Designing a small binder for a Burkholderiales phage tail protein

The target is a phage tail protein from Burkholderiales, or possibly one domain of it. The site combines hydrophobic and charged side chains on helices with an acidic loop and a stretch near the chain's end. The binder is a 93-residue helical minibinder.

Target sequence: MTKTNAKKFSLSVAPTFKAPVAIAIPGAGEAQIIFTFKHRTKDELKEFMESLKAADTEDGPNDADVLLDIASGWDLDEPFDAASLEMLTQRYMGAAQAVIGAYFGELTGARTKN

Starting binder: SSMSFFEVFDAVLEAESVEEIREIARRAGANDEQAELFVEFVREALKSEEASEKVIEELQVKAREASGNKELRNFFFLARYLLMMIENRKFKQ

Computed backbone of the complex, before any changes:
């Protein structure tokens, strides 16, 4: 297709992007999961953030549902669905923070050393 | 009027001190006690990734225990997600 592997800058963006997320494994260090995240514009990100505020339940927003909203896949063998994400967030207490932090870091450009 | 959650998030990302965090919380509608509590949670979360995880879990517990006060409960839930989104590196000195 193209004669080079370099991609030119374009104003059109892919609807998704992949990023690694490091998840702490109790007693075994870290493992990486490659998430397929949904790209959001600044206005769409604002709407997403406001939706977290609008949850009027005693339990607040559910972490697994938030992950389903910001991503559409991962490189694990398990299916990417609510039940699997509930298992992830229940079994690995730092997982929601790691995934959500990585997502916003990629979208805002705030990741790593500036 | 109070700041939206996105405006709070954006302001926290730009903040360079804990004093700025206190002012942001007040602009978002926190009273003095809530603003100081949020500052204390931010200071604790900045100590390490492990401390951050513990604060995030504590905020969920406090939100669920805030019986009869929807405003306080919502404050704790929002603070929890705000801390998840903040890179610890930004607040490390």
């Amino acid at each position: 297709m193209t004669k080079t592997n370099a991609k030119k800058f374009s104003l059109s963006v892919a609807p998704t992007f992949k990023a690694p997320v490091a998840i702490a494994i109790p007693g075994a260090g870290e493992a990486q999961i490659i998430f397929t995240f949904k790209h959001r514009t600044k206005d769409e990100l604002k709407e997403f953030m406001e939706s977290l505020k609008a949850a009027d339940t005693e339990d607040g927003p559910n972490d697994a549902d938030v992950l389903l909203d910001i991503a559409s896949g991962w490189d694990l063998d398990e299916p990417f669905d609510a039940a699997s994400l509930e298992m992830l967030t229940q079994r690995y207490m730092g997982a929601a923070q790691a995934v959500i932090g990585a997502y916003f870091g990629e979208l805002t450009g705030a990741r790593t050393k500036n | 009027s109070s700041m939206s959650f996105f405006e709070v998030f954006d302001a926290v990302l730009e903040a360079e001190s804990v004093e700025e965090i206190r002012e942001i919380a007040r602009r978002a509608g926190a009273n003095d006690e809530q603003a100081e509590l949020f500052v204390e949670f931010v200071r604790e979360a900045l100590k390490s990734e492990e401390a951050s995880e513990k604060v995030i879990e504590e905020l969920q517990v406090k939100a669920r225990e805030a019986s009869g006060n929807k405003e306080l409960r919502n404050f704790f839930f929002l603070a929890r997600y705000l801390l998840m989104m903040i890179e610890n590196r930004k607040f490390k000195q």

Every complex here is a computer model, and every binding outcome is a prediction rather than a measurement.

At the start, the binder's first helix lies against target Leu45, Lys46, Met49, Leu52 and Phe104. Its fourth helix reaches target Asp59 and Gln97, while its fifth runs from the acidic loop, past Ile100, to Thr112. Each variant is compared with the working design, the best so far, and its replacements are kept only if it comes out ahead. All replacements are in the binder.

1. What happens with lysine in place of Arg73, arginine in place of both Tyr81 and Met85, and tyrosine in place of Glu87? Result: predicted binding is greatly reduced, and no reliable pose emerges. In the starting design, Tyr81 rests on target Leu52, Pro61, Val66 and Ile100, and Met85 on Met49, Ile100 and Phe104. Burying charges among these greasy residues is probably costly, though no single replacement can be blamed.

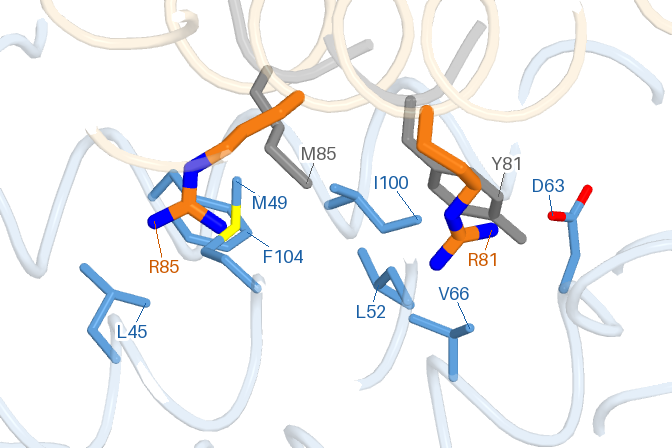
Arginines at 81 and 85, laid onto the earlier pose near target Met49, Leu52, Ile100 and Phe104, with old side chains gray, new ones orange and target residues blue. In every panel, a dashed line is a polar contact in that particular model; the text goes by what most predictions agree on, which may be fewer bonds.

2. How does methionine fare in place of Leu78, on the fifth helix? Result: it is predicted to boost binding and joins the working design. Leucine lies against target Lys53, which methionine only grazes. Elsewhere, binder Met3 gains a backbone hydrogen bond to Lys53, and Met85 leaves target Ile100. The flexible side chain may let the binder settle differently, but its own contacts do not explain the gain.

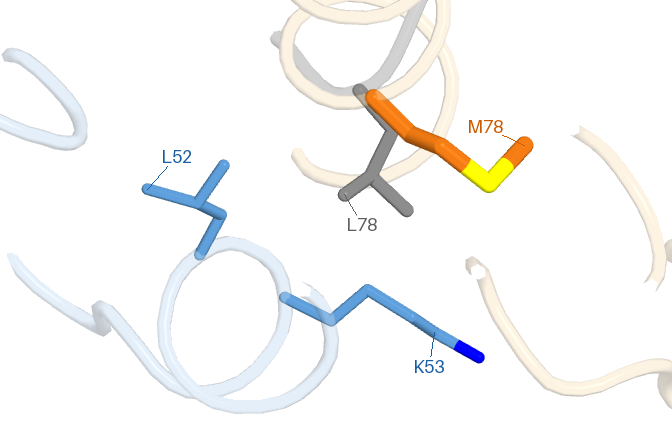
Methionine in place of Leu78, with target Leu52 and Lys53.

3. What about histidine in place of Asn88, farther along that helix? Result: the variant comes out behind in the prediction. Asparagine just brushes target Arg111, whereas histidine sits on Gly101. Binder Arg73 gains a hydrogen bond to the target's Thr57 backbone, but Met3 loses its bond to Lys53. The ring may be an awkward fit so close to the target helix.

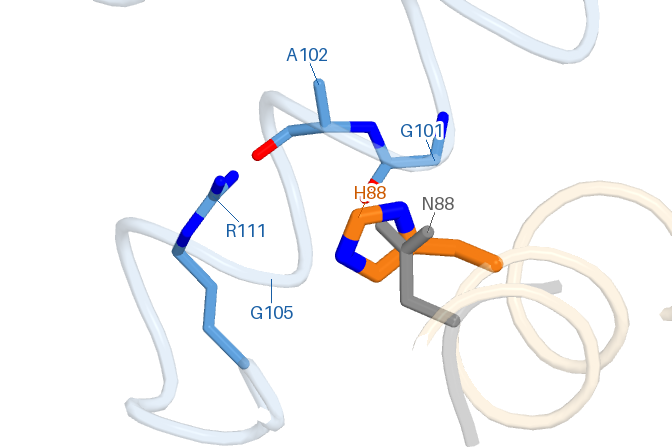
Histidine in place of Asn88, with target Gly101, Gly105 and Arg111.

4. What follows from aspartate in place of Ser4, alanine in place of Asn74, and tyrosine in place of both Arg89 and Lys90? Result: predicted binding is greatly improved, and all four are carried forward. Asp4 forms a salt bridge with target Lys46, which serine did not, while position 74 still only skims Lys53. Arg89 and Lys90 had no lasting contacts in the working design. Now Tyr89 lies along target Ala110, Thr112 and Lys113, making a backbone-to-backbone hydrogen bond with Lys113, and Tyr90 leans on that same lysine. The pose shifts, bringing binder Phe5 and Phe6 onto target Phe104. Aromatic rings plausibly suit this basic stretch better than positive charges, but the credit belongs to the group.

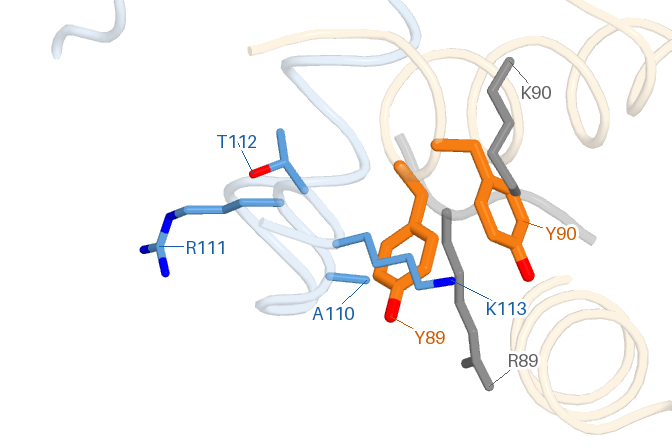
Tyrosines in place of Arg89 and Lys90, with target Ala110 through Lys113.

5. What is the effect of lysine in place of Glu53, leucine in place of both Arg64 and Phe77, and phenylalanine in place of Tyr89? Result: predicted binding is essentially unchanged, so the working design stays. Phe89 keeps the tyrosine's contacts, suggesting that the hydroxyl is dispensable. Position 53 remains peripheral, and position 64 still touches target Asp59. Leu77 retains target Pro61 but gives up Asp59 and Gly60. Small gains and losses could be cancelling out.

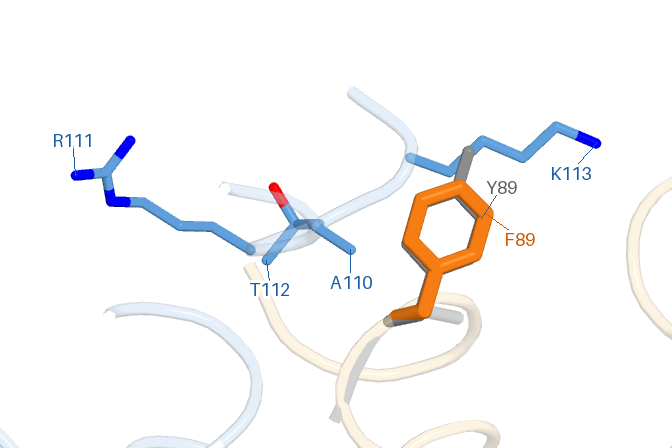
Phenylalanine in place of Tyr89, with target Ala110 through Lys113.

6. And glutamate in place of Tyr89? Result: the variant falls far behind in the prediction. Glutamate touches target Ala110 and hydrogen-bonds to the Arg111 backbone, but the packing on Thr112 and Lys113 disappears, along with the backbone bond to Lys113. Although the target is basic here, a broad ring seems to serve better than an opposite charge.

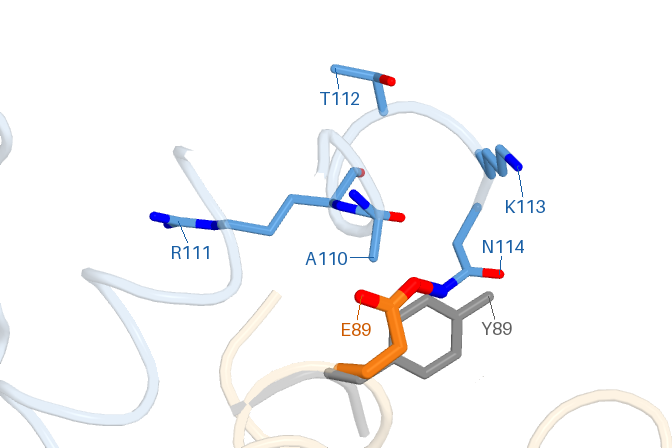
Glutamate in place of Tyr89, with target Ala110 through Asn114.

7. What comes of alanine in place of Ile56, leucine in place of Gln60, glutamine in place of Arg64 and glutamate in place of Arg73? Result: together they are predicted to diminish binding. Ala56 still meets target Gln97, but positions 60 and 64 lose touch with Asp63 and Asp59, respectively. Arg73 had a salt bridge to target Asp56 and hydrogen bonds to the Ala55 and Thr57 backbone, whereas glutamate hardly reaches the loop. An acid facing this acidic loop is a likely, though untested, cause.

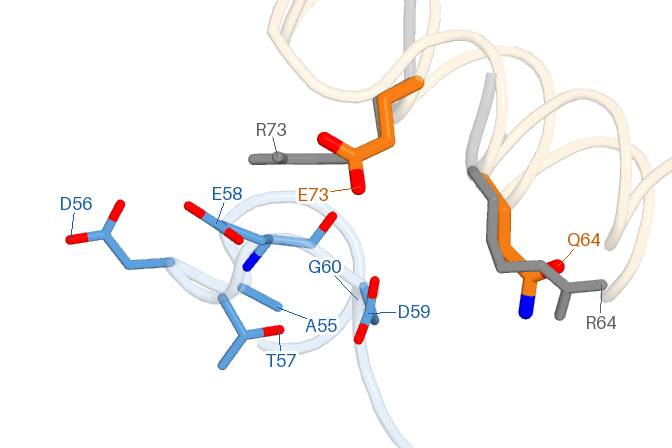
Glutamate in place of Arg73 and glutamine in place of Arg64, with target Ala55 through Gly60.

8. How does arginine do in place of Met84? Result: predicted binding is sharply reduced, and the model finds no convincing pose. Methionine, on the fifth helix, nestles against target Gln97 and Ile100. Arginine is also long and flexible, but its charged tip probably cannot be accommodated in this close packing.

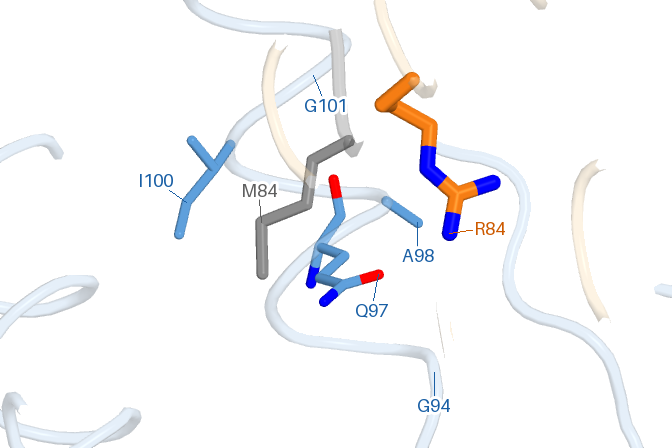
Arginine in place of Met84, with target Gln97, Ile100 and Gly101.

9. What does arginine do in place of Tyr90? Result: it is predicted to diminish binding. Tyrosine lies against target Lys113, and the replacement puts a positive charge beside that lysine instead. Lost packing and repulsion could both contribute.

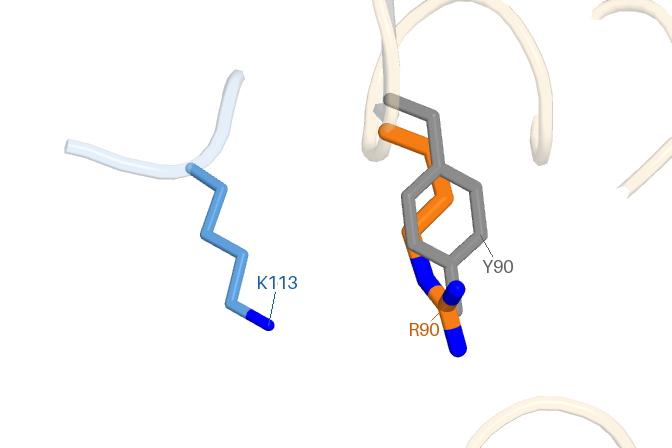
Arginine in place of Tyr90, with target Lys113.

10. What about tyrosine in place of Phe9, on the first helix? Result: predicted binding is reduced. Both rings rest on target Ala110, so the contacts offer no explanation. The added hydroxyl may be poorly accommodated in nonpolar surroundings.

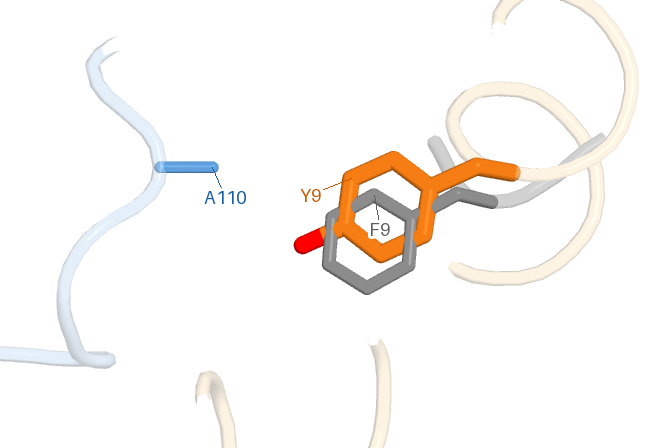
Tyrosine in place of Phe9, with target Ala110.

11. What happens with alanine in place of Phe5, one turn earlier? Result: the variant comes out far behind in the prediction, without a dependable pose. Phenylalanine spans target Met49 and Phe104. A lone methyl group cannot cover the same surface, so the replacement likely removes a hydrophobic anchor.

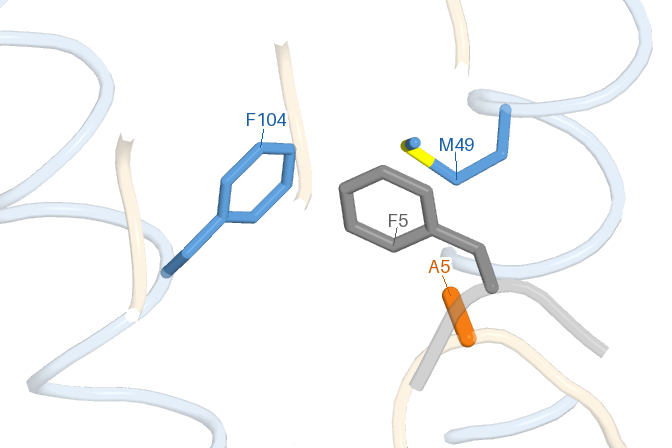
Alanine in place of Phe5, with target Met49 and Phe104.

12. How does histidine fare in place of Ala74? Result: predicted binding is reduced. Alanine only grazes target Lys53, while histidine presses against it and hydrogen-bonds to its backbone. Binder Lys70 also reaches target Asp56, but Arg73 loses its bond to the Ala55 backbone. The bulkier residue may unsettle the neighboring loop contacts, a reminder that added contacts need not help.

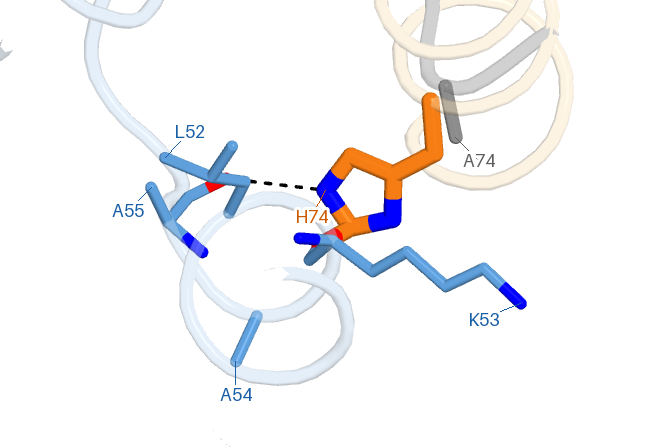
Histidine in place of Ala74, with target Leu52 through Ala55.

13. What is the effect of isoleucine in place of Phe5? Result: it is predicted to diminish binding, though less severely than alanine. Isoleucine keeps the contact with target Met49 but misses Phe104. Hydrophobic bulk appears to do part of the job, with the ring needed to reach both partners.

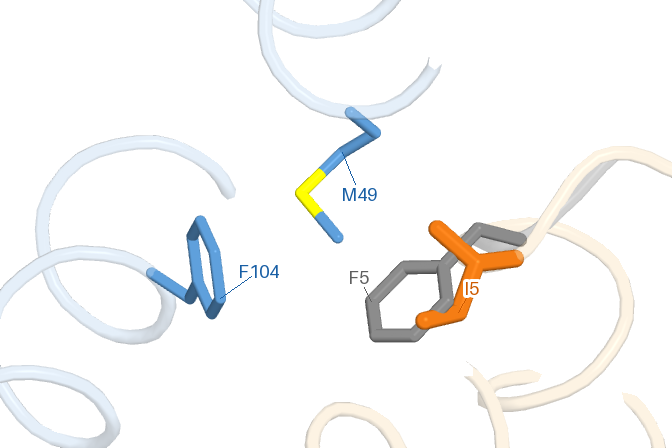
Isoleucine in place of Phe5, with target Met49 and Phe104.

14. And leucine in place of Phe9? Result: predicted binding is greatly reduced. Leucine loses the hold on target Ala110, and binder Phe5 comes away from target Phe104. Taken with the tyrosine variant, this suggests that position 9 needs a ring's reach, preferably without a polar tip, and may help position its neighbor.

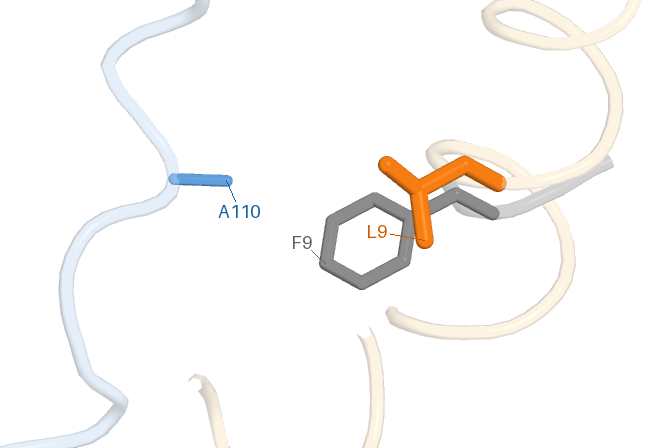
Leucine in place of Phe9, with target Ala110.

15. What does serine do in place of Asn88? Result: the variant lands far behind in the prediction. In the working design, asparagine now sits on target Gly101 and hydrogen-bonds to the Arg111 backbone. Serine keeps the first contact but loses the bond, probably because it is too short. Since the larger histidine also lost earlier, asparagine's particular size and shape seem to matter.

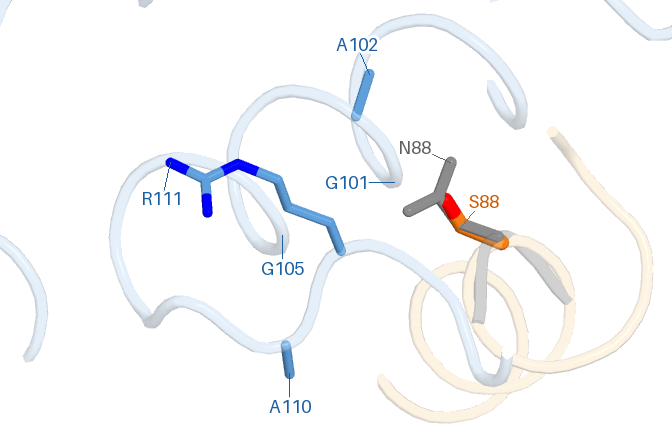
Serine in place of Asn88, with target Gly101, Gly105 and Arg111.

16. How does isoleucine do in place of Phe77? Result: predicted binding is improved, and the replacement enters the working design. Isoleucine keeps target Gly60 and Pro61 while letting go of Asp59. Binder Tyr81 trades target Met49 for Pro61 and Phe104. A compact hydrophobic residue may fit the loop more snugly and let Tyr81 settle. Leucine here brought no net gain, but it came with other replacements.

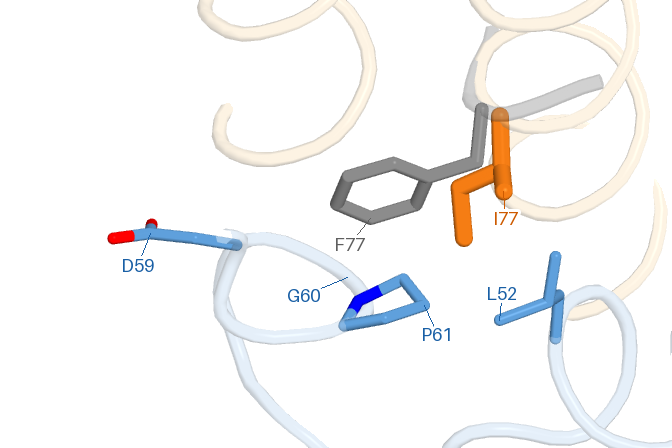
Isoleucine in place of Phe77, with target Leu52, Asp59, Gly60 and Pro61.

17. What follows from serine in place of Asp4, methionine in place of Ser52, arginine in place of Ile77 and glutamine in place of Asn88? Result: the combination is predicted to diminish binding greatly. The salt bridge to target Lys46 vanishes, and binder position 52 stays out of contact. Arg77 leaves target Gly60 and Pro61 for the Leu52 and Ala55 backbone. Gln88 touches target Gly101 and Ala102 but lacks the bond to Arg111, and binder Tyr81 loses its newly gained packing. Any of these losses could contribute.

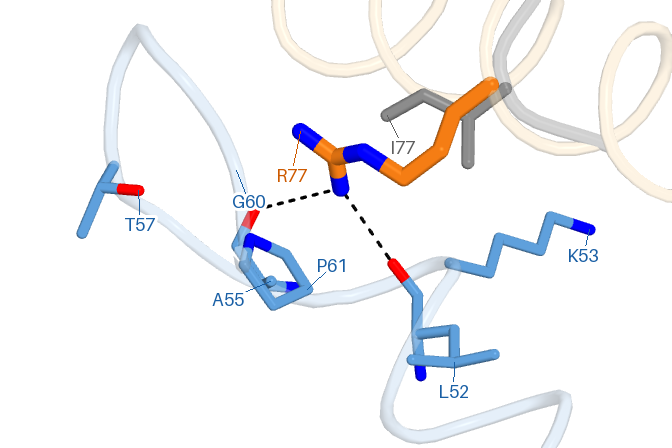
Arginine in place of Ile77, with target Leu52, Ala55, Gly60 and Pro61.

18. What comes of histidine in place of Arg64, tyrosine in place of Ser67, asparagine in place of Ile77 and tryptophan in place of Met78? Result: predicted binding is strongly reduced. His64 loses the salt bridge to target Asp59, Tyr67 finds no stable partner, and Asn77 retains only Pro61. Met78 had come to rest on target Met49, Leu52 and Lys53, but tryptophan misses Leu52. The pose shifts, taking binder Phe5 and Phe6 off target Phe104. Tryptophan's bulk may be responsible, though its effect cannot be separated from the rest.

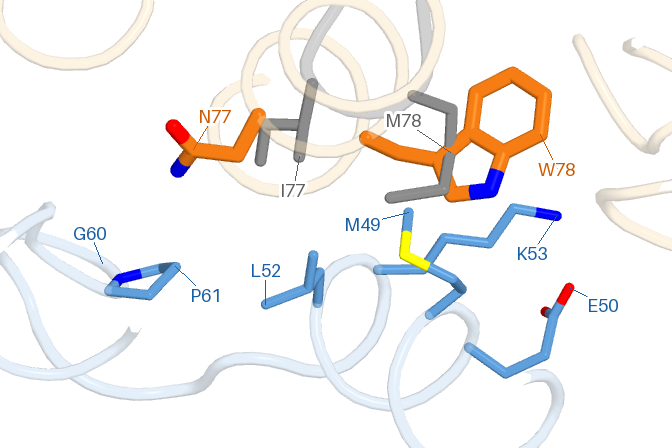
Tryptophan in place of Met78 and asparagine in place of Ile77, with target Met49, Leu52, Lys53, Gly60 and Pro61.

The best design overall is variant 16, which carries Asp4, Ala74, Ile77, Met78, Tyr89 and Tyr90. It comes out far ahead of the start in the prediction, with a confidently modeled interface.

Final binder: SSMDFFEVFDAVLEAESVEEIREIARRAGANDEQAELFVEFVREALKSEEASEKVIEELQVKAREASGNKELRAFFIMARYLLMMIENYYFKQ

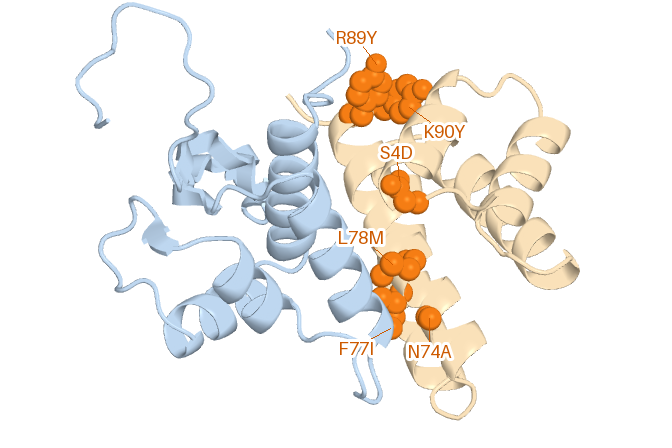
The whole final complex, with the target pale blue, the binder pale orange and side chains that differ from the start as orange spheres.

What does this target want? The predictions favor a hydrophobic center covering target Met49, Leu52, Ile100 and Phe104. The binder supplies it through Phe5 and Phe6 on the first helix and Met78, Tyr81, Met84 and Met85 on the fifth. Beside these, phenylalanine at 9 reaches target Ala110, and a compact isoleucine at 77 fits against Gly60 and Pro61.

Along the target's terminal stretch, the predictions favor asparagine at binder position 88 to bond with the Arg111 backbone, an aromatic ring at 89 and tyrosine at 90 against Lys113. Around the rim, the best model pairs binder Asp4 with target Lys46 and sets Arg64, Arg73 and Arg80 along the acidic loop and Asp63, although none of these charges is tested alone.

The predictions argue against charges in the hydrophobic center, smaller side chains at 5 or 9, a hydroxyl at 9, histidine at 74, resizing Asn88, and trading the rings at 89 and 90 for charged residues.